# Antibody substitutions against a Gemmataceae protein

The target was a carboxypeptidase regulatory-like domain-containing protein from Gemmataceae: MTNRAMTDKRPLPKALGRMLGMGLLAGLLAAVGCAGERKPIVPVRGTIRFSDGQPLPAGTTLKFEPAEGRTGTATATVEAGGSFQAIHVSGRSGVEIGKYMVQVFPPREAEKEFYKYVSREAAEGSLIAEVREGTENLQLTLPKTGRSP

The starting binder was an antibody Fv, with a heavy chain (HC) and a light chain (LC): VH: DVQLQESGPSLVKPSQTLSLTCSVTGDSIAVFEKSWIRKFPGNRLEYMGFVDYRGRTGYNPSLKSRISITRDTSKNQYYLDLNSVTTEDTATYYCANYGGRYWGQGTLVTVSA VL: DIVLTQSPATLSVTPGNSVSLSCRASQSIDDDLHWYQQKSHESPRLLIKYADYLMSGIPSRFSGSGSGTDFTLSINSVETEDFGMYFCQQGKSDPYTFGGGTKLEIK

This is the structural model for those sequences.
């Protein structure tokens, strides 16, 4: 299996079907169906902590992976104290409006401790963020497993 | 989708510098560690080095006097330069990201006269 | 440098049977041992990090165990797509090093 095998699991974008399905015959092909649905990129800031209240280490990468549709991804680097600001894959600040799974990747120096206490499901699939206009204080909590898993 | 693609010459003469580019799409290289790994004939893998999100590098000591890994976040690319190559540097070169979660397809570089 | 010794060098198996691949480190690496698969003409694929942490998208028939110097990759009920090379890699000390690989082939 190659790195490309992961791409075959991506859902098709839903935005195109929604634009055409609402019975808007007057505007049916006026660019709406041809252009697909475009989502604005809005500022996204927040904090992330472990369930014990400690902030995630500085240098942690957060990846905003679309949970639905085909919005672009975004990433953030966690700063000291657990704060972050997301950057769209295009290089612009922010995240497209939509629903995301937030994947968490620790920095090299914290990787061993992270994987000791954070399950794969928590790190890669259980954190959900809804990005809307005015999403400026996302508060994310990453579950920690007990010390004897 | 995150995609990594190596590019550069497939043939380099001894004593020259081998220069490769890793182009990344679907993700920003401003985050996380970026690395280079090579596979010699005979299926032996060697970790060559990395550049982290802060721009700091770490190199395999066997290569330290010859290797440089750099990045250009505005082009979403990172680079390998290996100086003073010999035929022993003939290998398939891979770029990788996210601690080995994503790999390029690899590029064979032959060093010969 | 930390030397990783993989055994056996080649392992022949009939699909449906289970196998275990060994990786031994020249000194303790705690649990800082990672497993990769590489099929012919493909890039390496990360299977397991830190001895037993199965990566997302990897079939559950793969599992890992061990700590210190002795590590095992297990494949329960081998499938035809599992044939290829398997490498262990340590991340405890710089430079990171790889084992010499185990070739898993059809019997």
């Amino acid at each position: 299996m190659t790195n490309r095998a992961m791409t075959d699991k991506r859902p098709l974008p839903k935005a195109l079907g929604r634009m055409l399905g609402m019975g808007l015959l007057a505007g049916l092909l006026a660019a709406v169906g041809c252009a697909g649905e475009r989502k604005p990129i809005v500022p996204v800031r927040g904090t992330i902590r472990f369930s014990d209240g400690q902030p995630l280490p500085a240098g942690t990468t957060l990846k905003f992976e679309p949970a639905e549709g085909r919005t672009g991804t975004a990433t953030a680097t966690v700063e000291a104290g657990g704060s972050f600001q997301a950057i769209h894959v295009s290089g612009r600040s922010g995240v497209e409006i939509g629903k995301y799974m937030v994947q968490v990747f620790p920095p090299r120096e914290a990787e061993k401790e992270f994987y000791k206490y954070v399950s794969r499901e928590a790190a890669e699939g259980s954190l959900i963020a809804e990005v809307r206009e005015g999403t400026e204080n996302l508060q994310l909590t990453l579950p920690k497993t007990g010390r004897s898993p | 989708d995150v995609q990594l693609q190596e590019s550069g010459p497939s043939l380099v003469k001894p004593s020259q510098t081998l220069s490769l580019t890793c182009s990344v799409t679907g993700d920003s290289i401003a985050v996380f560690e970026k690395s280079w790994i090579r596979k010699f004939p005979g299926n032996r893998l060697e970790y060559m080095g990395f550049v982290d999100y802060r721009g700091r590098t770490g190199y395999n000591p066997s290569l330290k006097s010859r290797i440089s890994i750099t990045r250009d976040t505005s082009k979403n690319q990172y680079y390998l330069d290996l100086n003073s190559v010999t035929t022993e540097d003939t290998a398939t070169y891979y770029c990788a990201n996210y601690g080995g979660r994503y790999w390029g397809q690899g590029t064979l570089v032959t060093v010969s006269a | 440098d930390i030397v990783l010794t993989q055994s056996p060098a080649t392992l022949s198996v009939t699909p449906g049977n289970s196998v275990s691949l060994s990786c031994r480190a020249s000194q303790s690496i705690d649990d800082d041992l990672h497993w990769y698969q590489q099929k012919s003409h493909e890039s390496p694929r990360l299977l397991i990090k830190y001895a037993d942490y199965l990566m997302s998208g990897i079939p559950s028939r793969f599992s890992g165990s061990g700590s210190g110097t002795d590590f095992t990759l297990s494949i329960n009920s081998v499938e035809t797509e599992d044939f290829g090379m398997y490498f262990c890699q340590q991340g405890k000390s710089d430079p990171y090093t790889f084992g010499g690989g185990t070739k898993l082939e059809i019997k």

Numbering runs sequentially along each chain, and residues without an HC or LC label belong to the target.

The site spanned strands bearing Thr61, Lys63, Thr75 and Phe105, loops bearing Ile87, Val89 and Arg108, and a largely helical stretch from Glu111 to Glu124. The HC mainly covered the strands, and the LC the helices. All structures and outcomes here came from computational prediction, so real binding may differ.

## HC valine 31 to alanine and HC glycine 99 to arginine

The opening round paired these substitutions for a predicted gain, and the variant became the current lead. HC Val31 had rested against Thr61 and Thr75, whereas alanine made a backbone hydrogen bond to Thr61. HC Gly99 had lacked a steady partner, while arginine formed a salt bridge with Glu111 and lay against the like-charged Arg108. The bridge may have outweighed that repulsion, but neither substitution was tested alone.

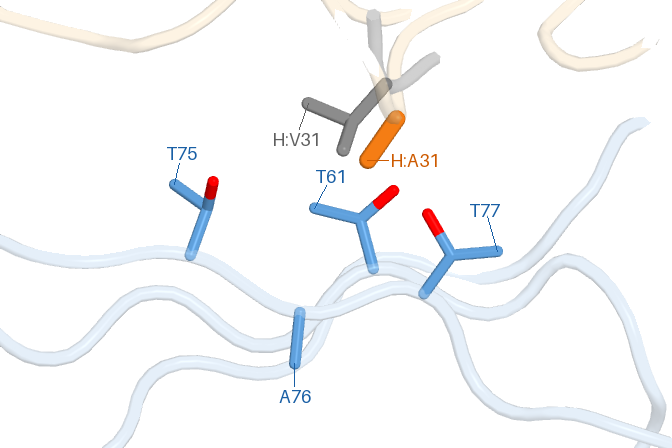
HC valine 31 to alanine near Thr61 and Thr75, with the old side chain gray, the new one orange and target residues blue. Each close-up shows one of several predicted models, with close polar atoms joined by dashes; the discussion ignores those that don't recur across predictions.

## HC phenylalanine 32 to serine

Serine here brought a predicted gain and was carried forward. The phenylalanine ring had leaned on Thr61 and Thr75, but serine only grazed Thr61. Elsewhere, the LC Met55 backbone gained a hydrogen bond to Arg120, while HC Tyr47 lost one to Arg108. These contacts did not clearly explain the improvement.

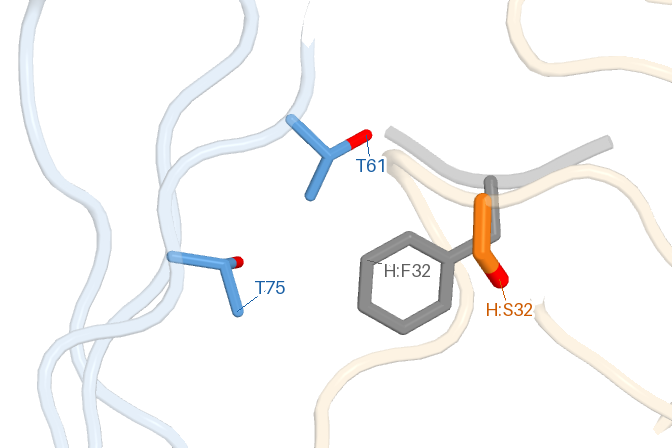
HC phenylalanine 32 to serine, beside Thr61 and Thr75.

## HC tyrosine 98 to leucine

This round ended in a predicted loss, leaving the current lead unchanged. Leucine touched Thr61 and Phe105 just as tyrosine had. Perhaps a flat aromatic ring fitted that surface better than a branched side chain.

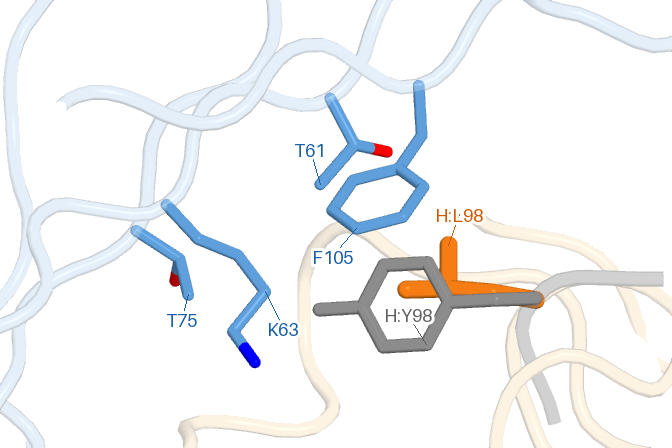
HC tyrosine 98 to leucine, with Thr61, Lys63 and Phe105.

## HC tyrosine 98 to glycine

With glycine, the predicted loss was large, and tyrosine stayed. The position lost its contacts with Thr61 and Phe105, and the binder shifted. HC Tyr102 came against Phe105, apparently without making up for the missing side chain.

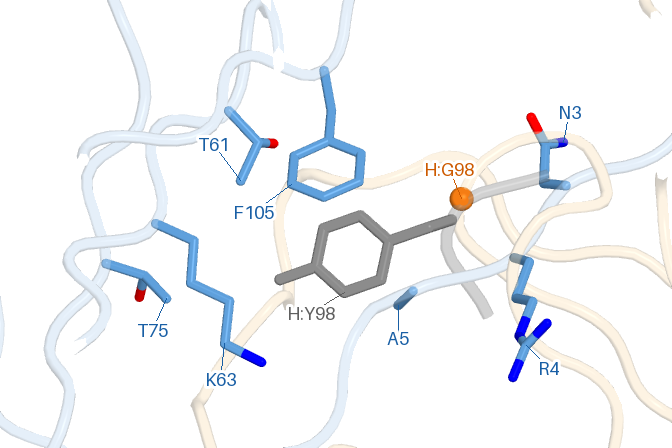
HC tyrosine 98 to glycine, with Thr61, Thr75 and Phe105.

## HC aspartate 27 to histidine and LC tyrosine 96 to aspartate

A large predicted loss ruled out this pair. HC His27 kept the aspartate's contact with Lys63 and added Thr75. LC Tyr96 had hydrogen-bonded to Arg108, but aspartate found no steady partner, probably being too short despite its suitable charge. Either substitution could have been responsible.

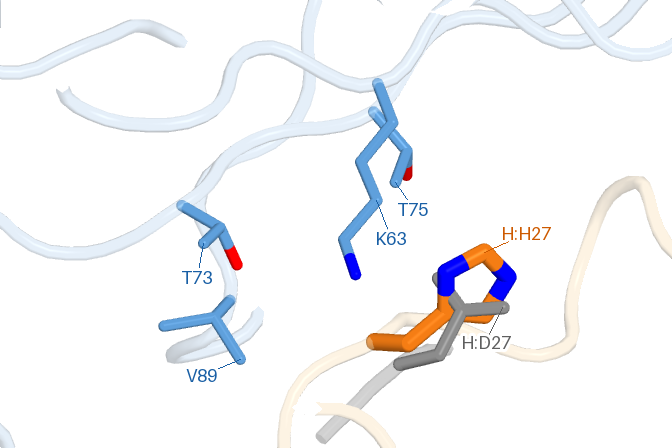
HC aspartate 27 to histidine, near Lys63 and Thr75.

## HC aspartate 27 to tyrosine and LC serine 56 to arginine

Together these gave a predicted loss and were dropped. Where HC Asp27 had sat against Lys63, tyrosine only brushed Lys63, Thr73, Thr75 and Val89. LC Arg56 touched Glu124 as serine had, without forming a salt bridge. Removing an acid beside Lys63 may have hurt, though the pairing left that uncertain.

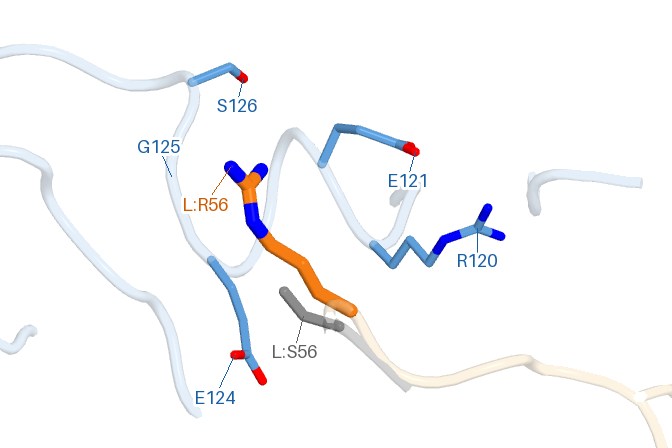
LC serine 56 to arginine, near Arg120 and Glu124.

## HC arginine 101 to tyrosine

The result was a predicted loss, so the current lead kept its arginine. That side chain had formed a salt bridge with Glu124. Tyrosine hydrogen-bonded to the same glutamate and also met Phe105, while LC Met55 lost its bond to Arg120. The charge pair seemed to be worth more than the added aromatic contact.

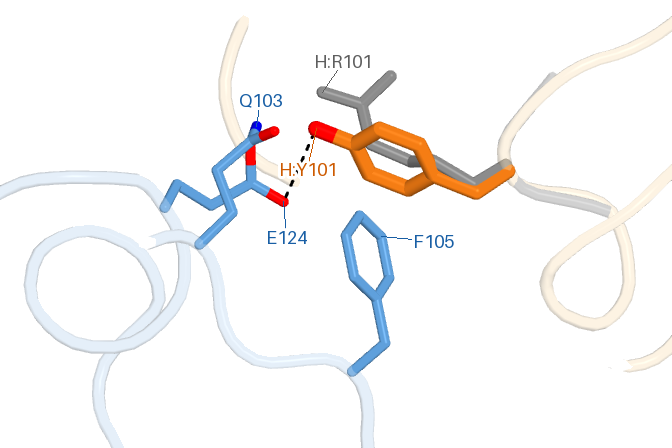
HC arginine 101 to tyrosine, with Gln103, Phe105 and Glu124.

## LC tyrosine 50 to tryptophan and LC serine 56 to arginine

This combination suffered a large predicted loss and was set aside. Tryptophan still lay against Glu111, Lys112 and Tyr115, but lacked the tyrosine's hydrogen bond to Glu111, and neighboring LC Lys49 lost touch with Tyr115. LC Arg56 kept Glu124 and added Met101. The missing bond was a plausible cause, although the arginine had also appeared in an earlier loss.

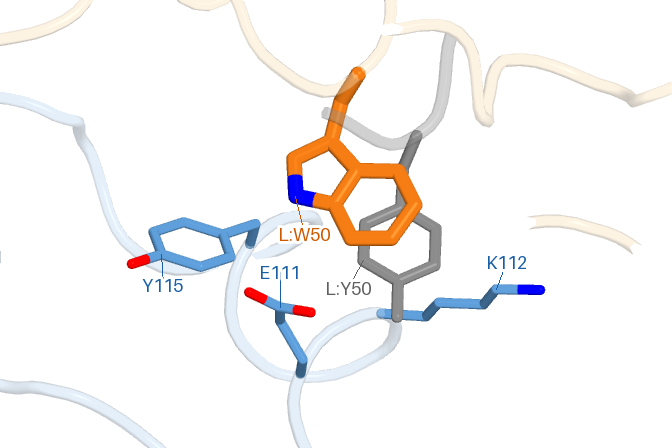
LC tyrosine 50 to tryptophan, among Glu111, Lys112 and Tyr115.

## LC tyrosine 53 to phenylalanine

Removing this hydroxyl caused a large predicted loss, and tyrosine was retained. The ring still met Tyr115, Ser119 and Arg120, but the hydrogen bonds to the backbone of Val118, Ser119 and Arg120 vanished, as did the bond from LC Met55 to Arg120. The hydroxyl probably anchored this stretch of target backbone in a way that ring contact alone could not.

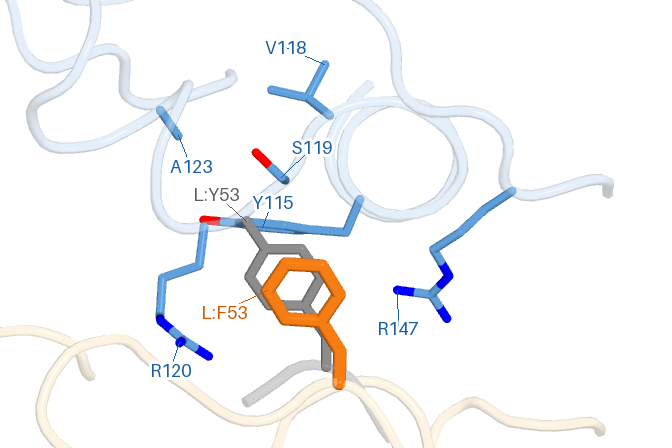
LC tyrosine 53 to phenylalanine, beside Tyr115, Val118, Ser119 and Arg120.

## HC tyrosine 98 to histidine

Histidine produced a predicted loss and was not kept. It preserved the contacts with Thr61 and Phe105, yet the binder moved. Taken with leucine and glycine, this suggested that smaller side chains only partly replaced the tyrosine, and that having none cost most.

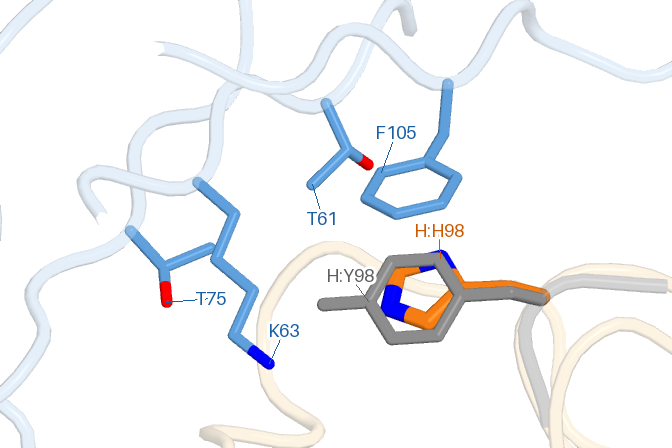
HC tyrosine 98 to histidine, with Thr61, Lys63 and Phe105.

## HC serine 28 to leucine

A predicted gain made this variant the current lead. Serine had scarcely reached Thr75, whereas leucine settled against Ile87 and Val89. Next door, HC Asp27 gained a salt bridge with Lys63 and a hydrogen bond to Thr75, and the HC Gly26 backbone bonded to Lys63. Covering the hydrophobic patch may also have positioned the loop for these polar contacts.

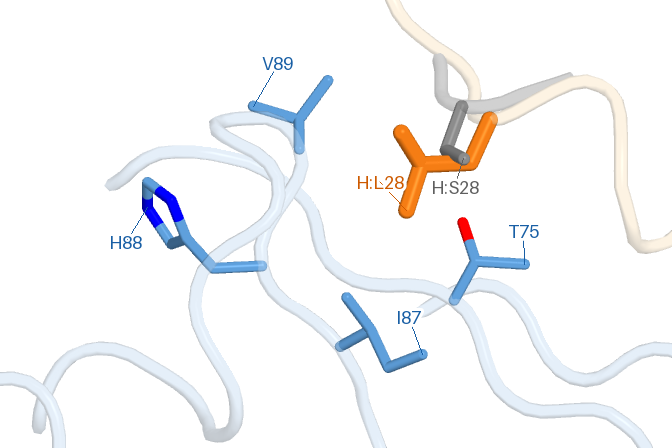
HC serine 28 to leucine, near Thr75, Ile87 and Val89.

## HC tyrosine 53 to histidine and LC tyrosine 53 to arginine

Replacing both tyrosines led to a large predicted loss, and the current lead stood. HC Tyr53 had covered Gly59 and Thr77, while LC Tyr53 had held the backbone from Val118 to Arg120. The variant could not be placed reliably, so its contacts were unknown. An arginine near Arg120 and Arg147 might have been repelled, but the histidine could also have contributed.

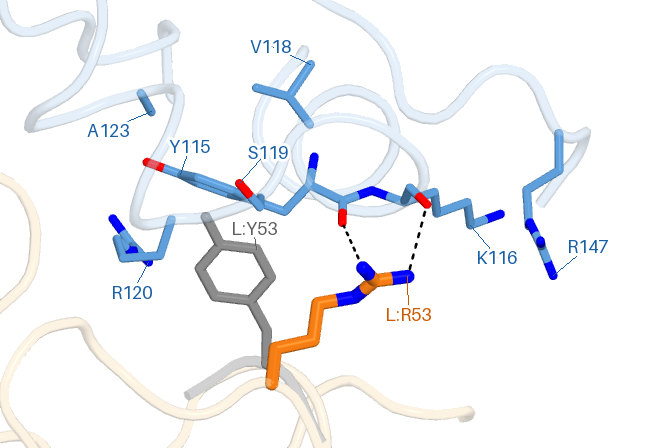
LC tyrosine 53 to arginine, with Tyr115, Arg120 and Arg147.

## LC tyrosine 50 to glutamate

Glutamate was rejected after a large predicted loss. Tyrosine had hydrogen-bonded to Glu111 and nestled against it, Lys112 and Tyr115. No trustworthy arrangement emerged for the variant, possibly because it both removed the ring and put an acid beside Glu111.

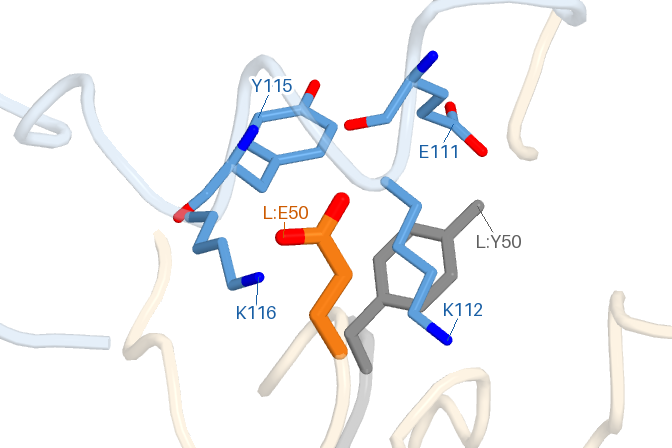
LC tyrosine 50 to glutamate, overlaid on the earlier design's pose near Glu111, Lys112 and Tyr115.

## LC serine 56 to aspartate

This substitution registered a predicted loss, so serine remained. Aspartate touched Glu124 as serine had, but brought like charges together. The binder shifted and HC Asp27 lost its bond to Thr75, plausibly as a result of that repulsion.

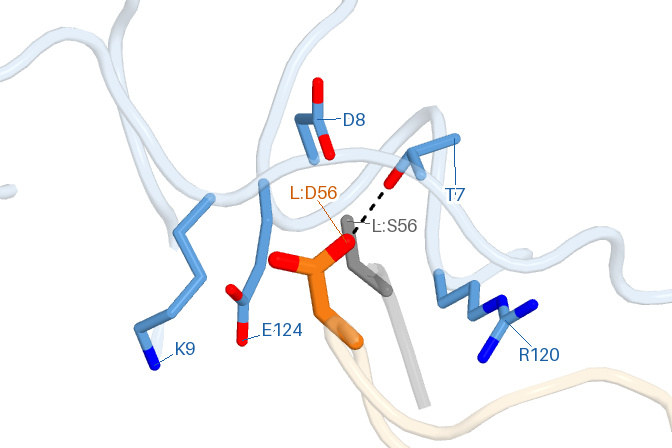
LC serine 56 to aspartate, near Arg120 and Glu124.

## HC glycine 26 to leucine and HC leucine 28 to valine

The prediction was essentially unchanged, and the pair was not adopted. HC Leu26 exchanged the glycine's backbone bond to Lys63 for one to Thr73, and reached Pro11 and Leu12. HC Val28 kept Val89 but gave up Ile87. The new and lost contacts may have offset each other.

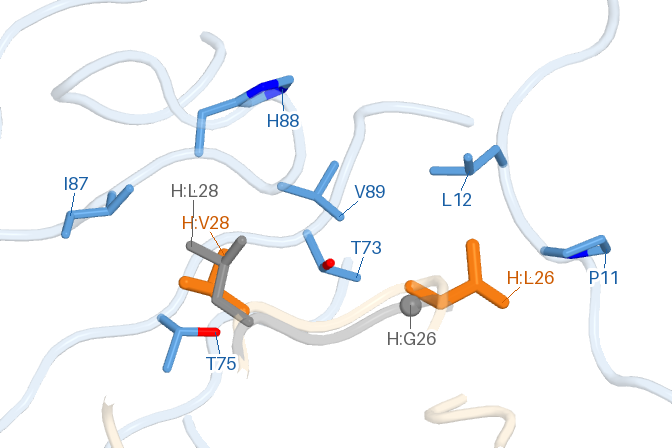
HC glycine 26 to leucine and HC leucine 28 to valine, with Pro11, Leu12, Thr73, Ile87 and Val89.

## The substitutions carried forward

The best design combined four HC substitutions: serine 28 to leucine, valine 31 to alanine, phenylalanine 32 to serine and glycine 99 to arginine. It showed a large predicted gain over the start, with a confidently modelled interface.

Its sequence was: VH: DVQLQESGPSLVKPSQTLSLTCSVTGDLIAASEKSWIRKFPGNRLEYMGFVDYRGRTGYNPSLKSRISITRDTSKNQYYLDLNSVTTEDTATYYCANYRGRYWGQGTLVTVSA VL: DIVLTQSPATLSVTPGNSVSLSCRASQSIDDDLHWYQQKSHESPRLLIKYADYLMSGIPSRFSGSGSGTDFTLSINSVETEDFGMYFCQQGKSDPYTFGGGTKLEIK

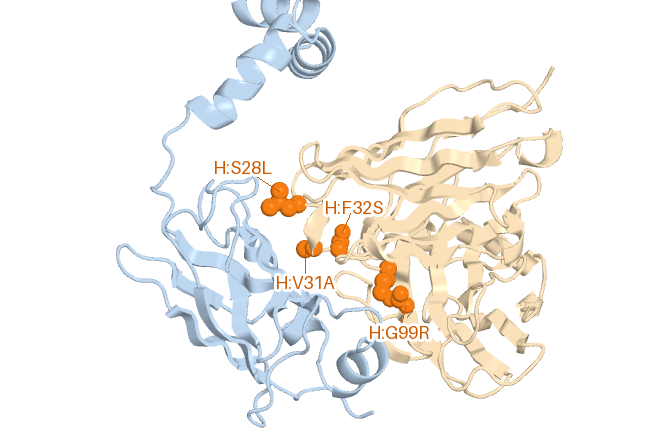
The whole final complex, with the target pale blue, the binder pale orange and the substituted side chains as orange spheres.

## What the predictions favored

On the strands and nearby loops, the predictions favored a hydrophobic side chain at HC 28 against Ile87 and Val89, tyrosine at HC 98 over Thr61 and Phe105, and a small serine over phenylalanine at HC 32. Alanine at HC 31 and arginine at HC 99 were supported only as a pair.

Along the helices, they favored tyrosines at LC 50 and LC 53, each supplying both a ring and hydrogen bonding, and arginine at HC 101 opposite Glu124. Keeping HC Asp27 by Lys63 and LC Tyr96 by Arg108 also looked prudent, though that evidence came from paired substitutions.

They disfavored shrinking HC Tyr98, removing the LC Tyr53 hydroxyl, and placing acids beside Glu111 or Glu124.